A surface made of strands and loops, with greasy side chains and prolines lying among charged groups, poses a problem of fit: a binder must cover the nonpolar parts without stranding a charge away from water. Here the surface belonged to a cupin type-2 domain-containing protein from Flavihumibacter, and the binder was a nanobody. All structures and outcomes below came from computation, and no affinity was measured.

Target sequence: MLHLNDIPAKEFLPGLFGKMLHGESSTLGVWEIRKGAVIPEHSHVNEQITYITEGELQMTIGGKTTVFGPGNVQVIPPNVPHSGLALTDCRVIDSWTPVREAYR

Starting nanobody: QVQLVETGGGLVQAGGSLRLSCATSGFINSNNFLGWYRQAPGKERELVASILGETKTIYADSVKGRFTISRDNAKNTISLEMNSLKPDDTAVYYCNIARLGPNMSNNWGQGTQVTVSS

Here is the predicted structure of the unmutated complex.
Amino acid sequence: MLHLNDIPAKEFLPGLFGKMLHGESSTLGVWEIRKGAVIPEHSHVNEQITYITEGELQMTIGGKTTVFGPGNVQVIPPNVPHSGLALTDCRVIDSWTPVREAYR
Amino acid sequence: QVQLVETGGGLVQAGGSLRLSCATSGFINSNNFLGWYRQAPGKERELVASILGETKTIYADSVKGRFTISRDNAKNTISLEMNSLKPDDTAVYYCNIARLGPNMSNNWGQGTQVTVSS
């Protein structure tokens, strides 16, 4: 059993601090995102499920821009382009299936 | 591993101008995400300006209309033209190059001091 506090955070992009847990089939990411941080448009083969637990995160998914707040959840299908802009400090939980190799 | 070296910082009076430059050891292309960030004493690092992909730019509200980010792919440089400088612009300025994807990277320079006197 792991505690989140025992997992060191890494700054994957400017202002995007993540803790990653990799299983055999999936990755769970726990993000702390600083206000103003930009998540550039990208895509990946992994299906992503995004859960906003705190803050307001503006996301563009498949060309549609929406502001996500606490409690909002979203499935991002494989290969769908998406980007983000943190309007406040945010806390976000992502899952990826299969494992998100780029974050290992 | 991409290395970044910032130049062009210094002391300038309010209302003045500076041009920051960031030399990179790697090629700059459309897969890179480019930015200038700054950190004042006692504050967190904040975005100043970024170039997303080929042509999209983002500026912090506090610098819009005064600062311009640009890139020169042939010289592998990223520049920040700063005009109408204010004392509140005093900070260490950092260049950043990042890439998302299978070959993820996130690289920072060592920073250059900009001091704006009243």

Residues are numbered sequentially along each chain, not by an antibody scheme. At the start, the binder's CDR3 lay over target F12, L13, P14, H42 and Y103, while CDR1 and CDR2 met target P40 and V38. Binder framework residues Y37 and W108 also rested on P14, and E44 formed a salt bridge with target R34. Each design was made from the best one so far, called the parent.

The predicted effect of N106D, in CDR3, was strongly detrimental. The binder's asparagine had hydrogen-bonded to the backbone of target E11 and lain against F12 and L13, whereas the variant could not be placed reliably. Aspartate has no side-chain hydrogen bond donor, and its charge may have been unwelcome beside a glutamate and nonpolar residues.

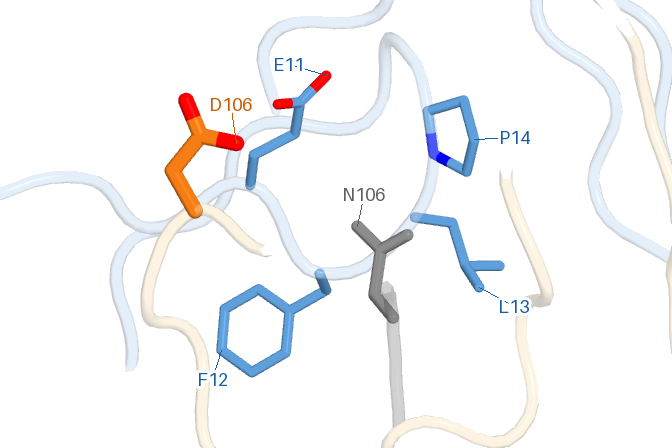
N106D laid onto the parent's pose near target E11, F12, L13 and P14, with the old side chain gray, the new one orange and the target blue. Each close-up shows one of several predicted models, with close polar atoms joined by dashes; some don't hold up in repeat predictions, and the text doesn't count them.

With N106M, predicted binding stayed about the same. Methionine gave up the hydrogen bond but lay along target E11 through P14. Elsewhere, binder F33 reached V38, while L52 and L100 lost contacts. The hydrogen bond thus seemed dispensable when flexible nonpolar contact took its place. The parent was kept.

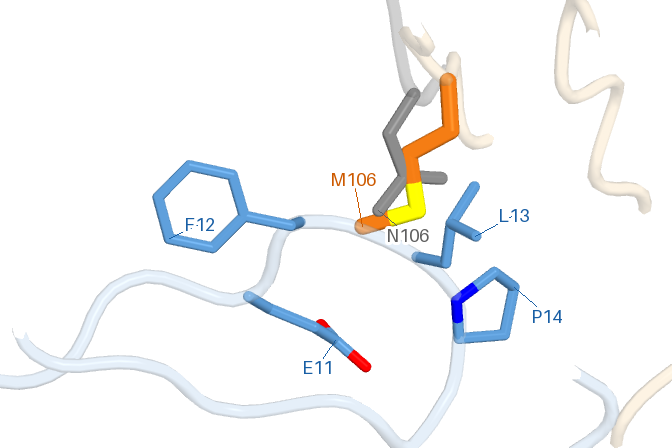
N106M beside target E11, F12, L13 and P14.

Between the parent and the CDR3 variant N96H/A98T, the parent was by far the better predicted binder. Binder N96 had rested on target P14, and A98 had grazed L13. Both replacements added bulk, and no dependable pose emerged, but this design could not apportion the blame.

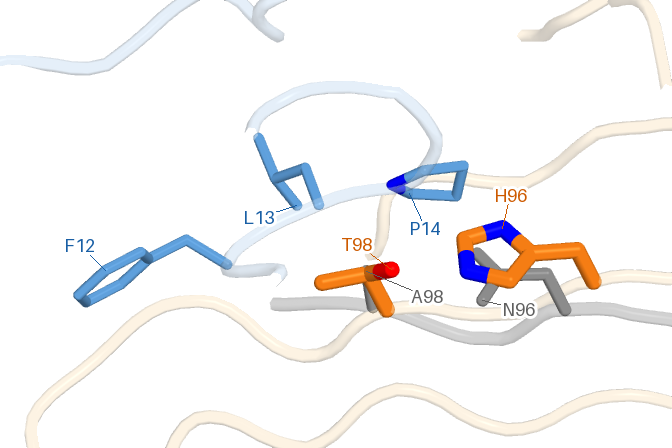
N96H/A98T with target F12, L13 and P14.

The modelled effect of N96H alone was also strongly detrimental, again with no trustworthy pose. Histidine was therefore enough to do the damage, perhaps because its ring did not fit where binder Y37 and W108 already gathered around target P14.

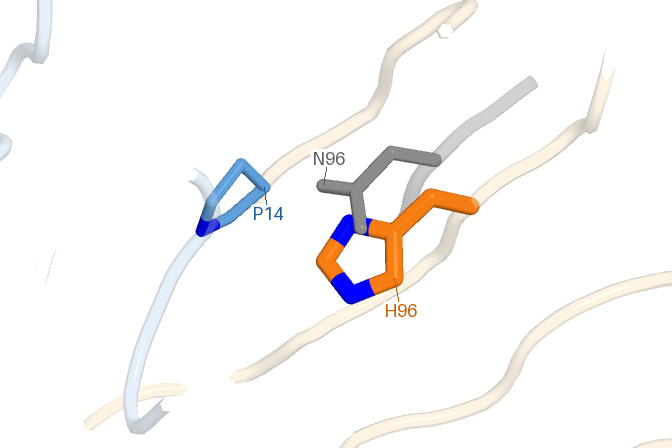
N96H next to target P14.

The G101L variant, altered in CDR3, was predicted to bind worse. The glycine had only brushed target A102, and the leucine variant had no reliable placement, so the contacts offered little explanation.

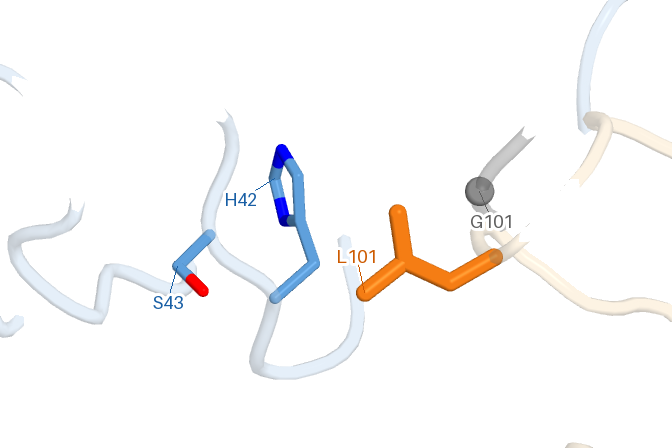
G101L laid onto the parent's pose near target H42 and S43.

Of the parent and the F33L variant, the variant was predicted to bind far better. In CDR1, phenylalanine had lain on target P40, while leucine settled on V38. Binder L52 moved from V38 to P40, I58 moved from V38 to L85, and framework L47 reached G36, although M104 lost L13. The smaller side chain apparently let its neighbours seat themselves better. This design became the parent.

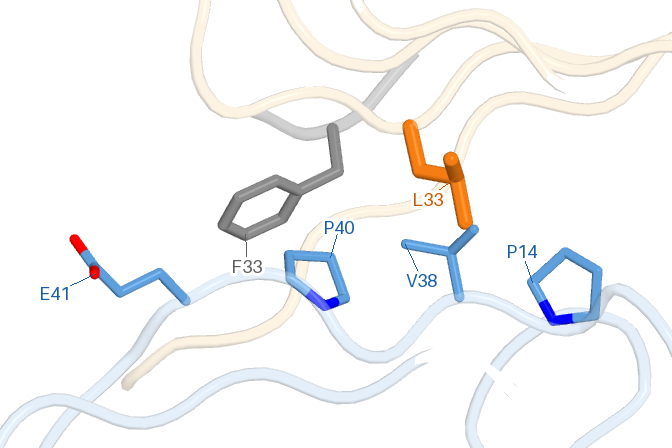
F33L among target P14, V38, P40 and E41.

The computed effect of L100I, in CDR3, was favorable. Isoleucine touched target L13, P40 and H42 just as leucine had, and binder M104 regained L13. Branching closer to the backbone may have steadied the loop or improved the fit. The replacement was carried forward with F33L.

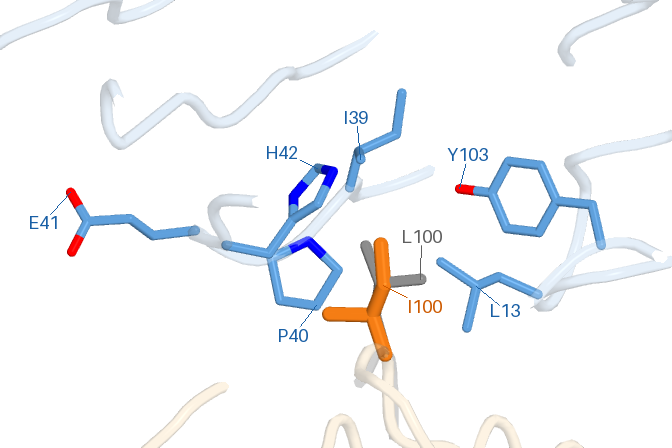
L100I with target L13, I39, P40, E41, H42 and Y103.

G101D left predicted binding about where it was, and was not kept. In place of glycine's glancing contact with target A102, aspartate skimmed H42 and S43. Glycine was evidently not required, and the charge could probably stay in water at this edge of the interface.

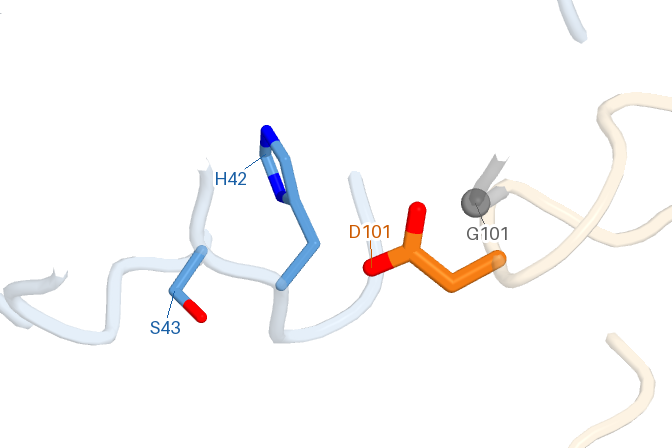
G101D near target H42 and S43.

Neither the parent nor the L52Y variant was clearly the better predicted binder. This CDR2 position lay against target P40 with either side chain. Aromatic rings often stack well on proline, but here the ring brought no evident advantage, and the parent stood.

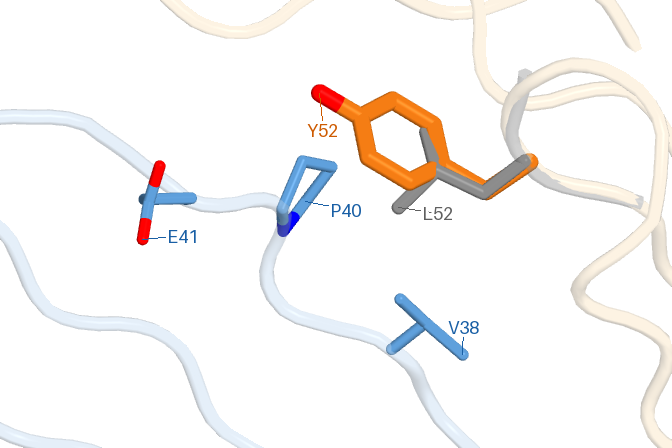
L52Y with target V38, P40 and E41.

The predicted effect of L52D/I100V was strongly detrimental. Binder D52 lost its hold on target P40, while V100 kept L13, P40 and H42, and M104 lost F12. A short, charged side chain is a poor cover for proline, which made aspartate the likelier culprit, but neither replacement was tested alone.

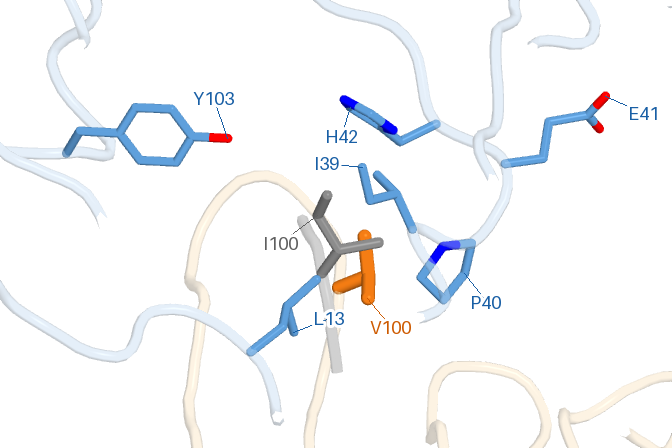
The I100V replacement of L52D/I100V, with target L13, I39, P40, E41, H42 and Y103.

With L33E, the nanobody was expected to bind far worse. Leucine had covered target V38, and the glutamate variant yielded no credible pose. Burying a carboxylate against valine would probably cost hydration and return little.

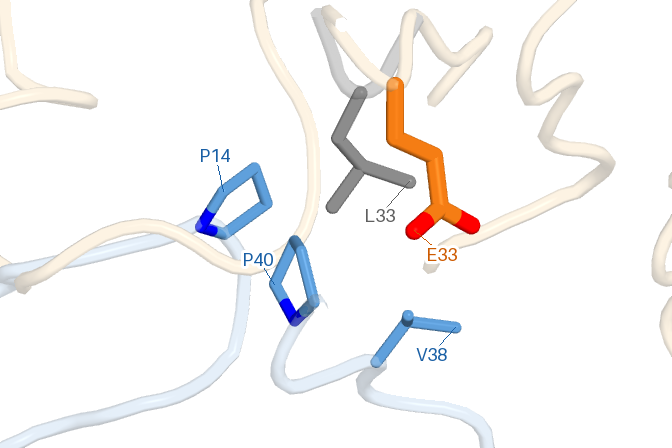
L33E laid onto the parent's pose near target P14, V38 and P40.

Set against the L33W variant, the parent was much the better predicted binder. Tryptophan reached target P40 as well as V38, and binder M104 picked up A102. However, binder L47 left G36, I58 left L85, and a salt bridge that the parent made between framework D61 and target K35 disappeared. As with phenylalanine, a large ring here seemed to hold that flank of the binder away.

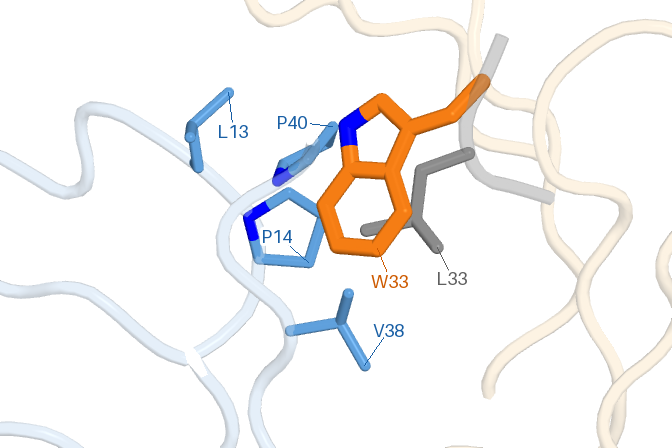
L33W among target L13, P14, V38 and P40.

The modelled effect of I100D was strongly detrimental. Isoleucine had spanned target L13, P40 and H42, but aspartate found no lasting partner, and the binder took a different pose. That largely nonpolar patch appeared to need hydrocarbon over it.

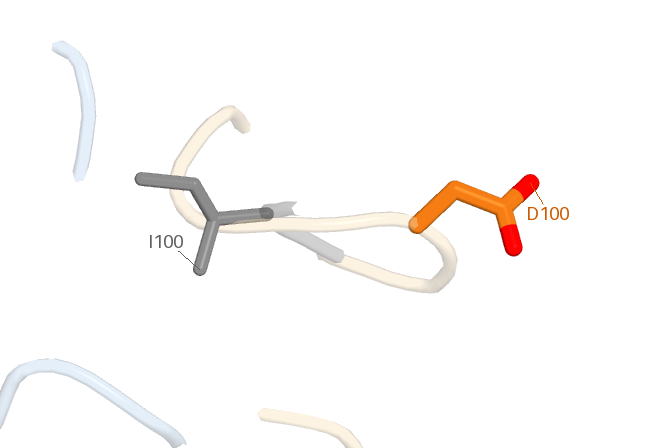
I100D, with the parent laid onto the new pose and no target residue close enough to draw.

The N106W variant was predicted to bind far worse. No reliable pose replaced asparagine's arrangement against target E11, F12 and L13. Since methionine had been tolerated earlier, the bulk and rigidity of the indole were likelier causes than the missing hydrogen bond.

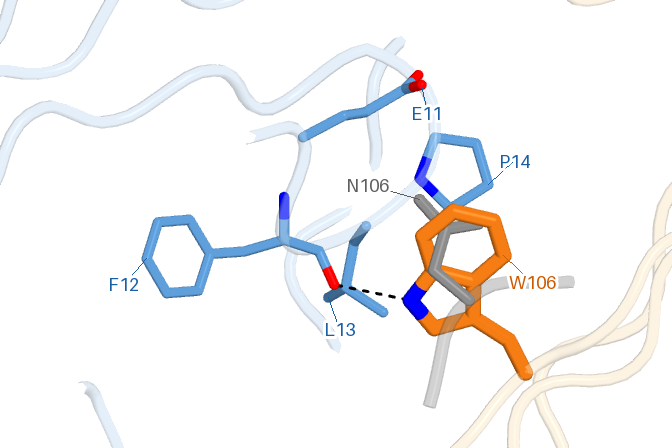
N106W beside target E11, F12, L13 and P14.

When G101L was tried on the current parent, the parent was predicted to be far the better binder. Glycine's light touch on target A102 gave way to a leucine with no consistent contact, and binder N106 shifted from F12 to P14. As aspartate had been tolerated, an exposed, bulky nonpolar group may have disturbed the loop.

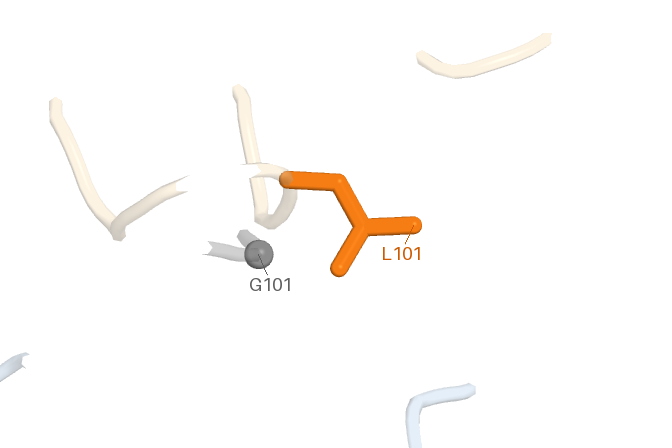
G101L, with no target residue close enough to draw.

The computed effect of L52Y/I58V, both in CDR2, was favorable. Tyrosine kept leucine's contact with target P40, and valine kept isoleucine's contact with L85 while adding G36. A shorter side chain may have allowed a closer approach to the glycine. Because L52Y alone had been neutral, the gain pointed to I58V, by itself or in concert with the tyrosine. Both replacements entered the parent.

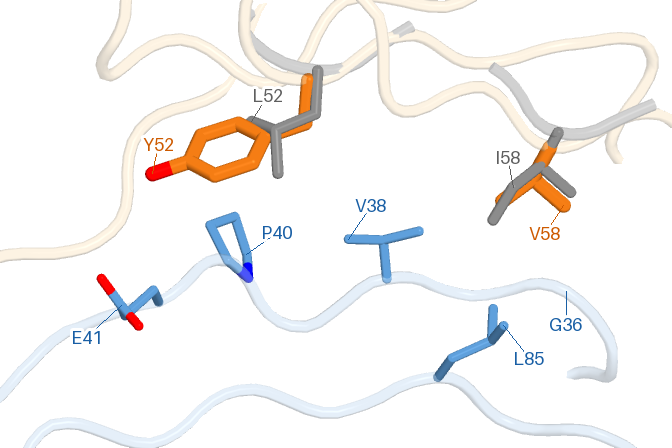
L52Y/I58V with target G36, V38, P40, E41 and L85.

With S50G, in CDR2, predicted binding fell sharply. Serine had only grazed target V38, and glycine made no regular contact. Binder L33 gained P14 and Y52 gained V38, but V58 lost G36. So light a contact hardly explained the drop, and serine may instead have supported the local backbone.

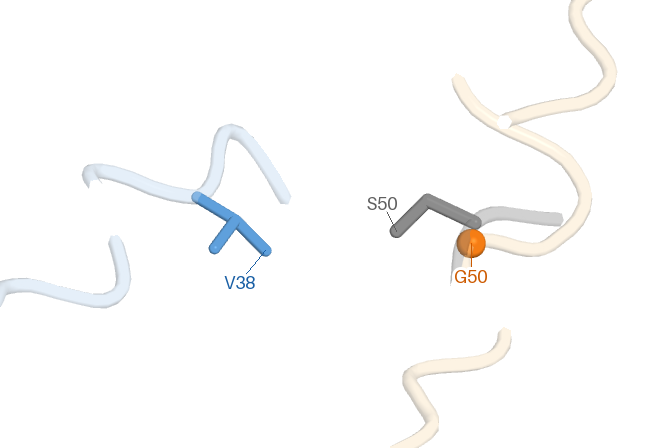
S50G near target V38.

Of the parent and the Y52K variant, the parent was predicted to bind far better. Lysine still lay on target P40, but binder V58 traded G36 for V38, and D61 lost its salt bridge to K35, while M104 gained A102. As aspartate had hinted, charge seemed ill suited to this position even when the side chain could reach the proline.

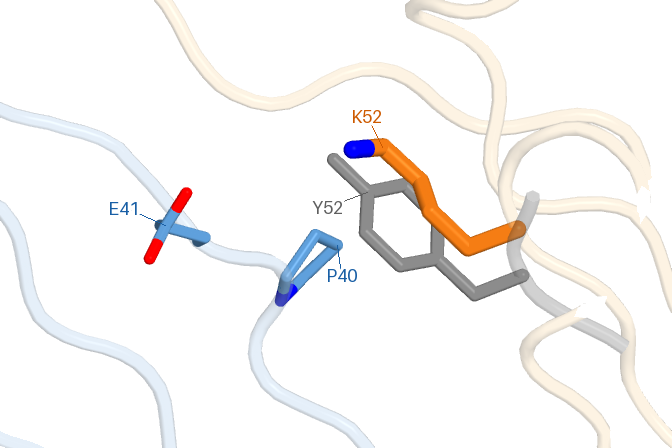
Y52K beside target P40 and E41.

The best design overall carried F33L/L52Y/I58V/L100I. It had a confidently modelled interface and was predicted to bind far better than the starting nanobody.

Final nanobody: QVQLVETGGGLVQAGGSLRLSCATSGFINSNNLLGWYRQAPGKERELVASIYGETKTVYADSVKGRFTISRDNAKNTISLEMNSLKPDDTAVYYCNIARIGPNMSNNWGQGTQVTVSS

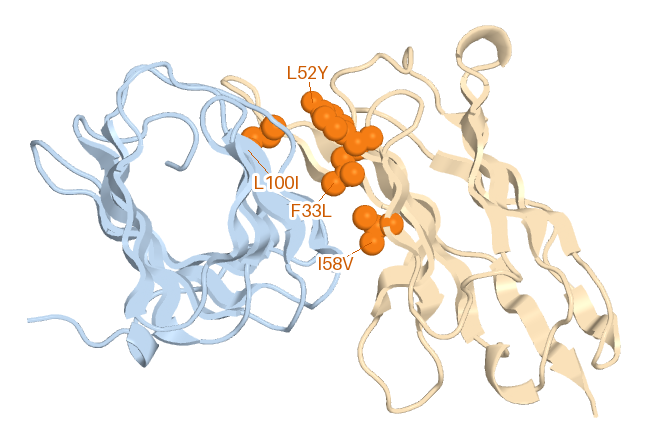
The final complex, with the target pale blue, the binder pale orange and the side chains that differ from the start as orange spheres.

The predictions favored moderately sized nonpolar side chains over this target's greasy patches: leucine at binder position 33 against V38 and P40, and isoleucine at 100 against L13, P40 and H42. Position 52 took leucine or tyrosine on P40, and valine at 58, paired with that tyrosine, suited G36 and L85. Position 106 accepted asparagine or methionine along target E11 to L13. The best model also kept binder Y37, N96, A98 and W108 around P14, M104 on F12, L13 and Y103, and salt bridges from E44 to R34 and D61 to K35, though most of these were never varied alone. The predictions argued against the charged residues tried at 33, 52, 100 and 106, large rings at 33 and 106, histidine at 96, leucine at 101 and glycine at 50.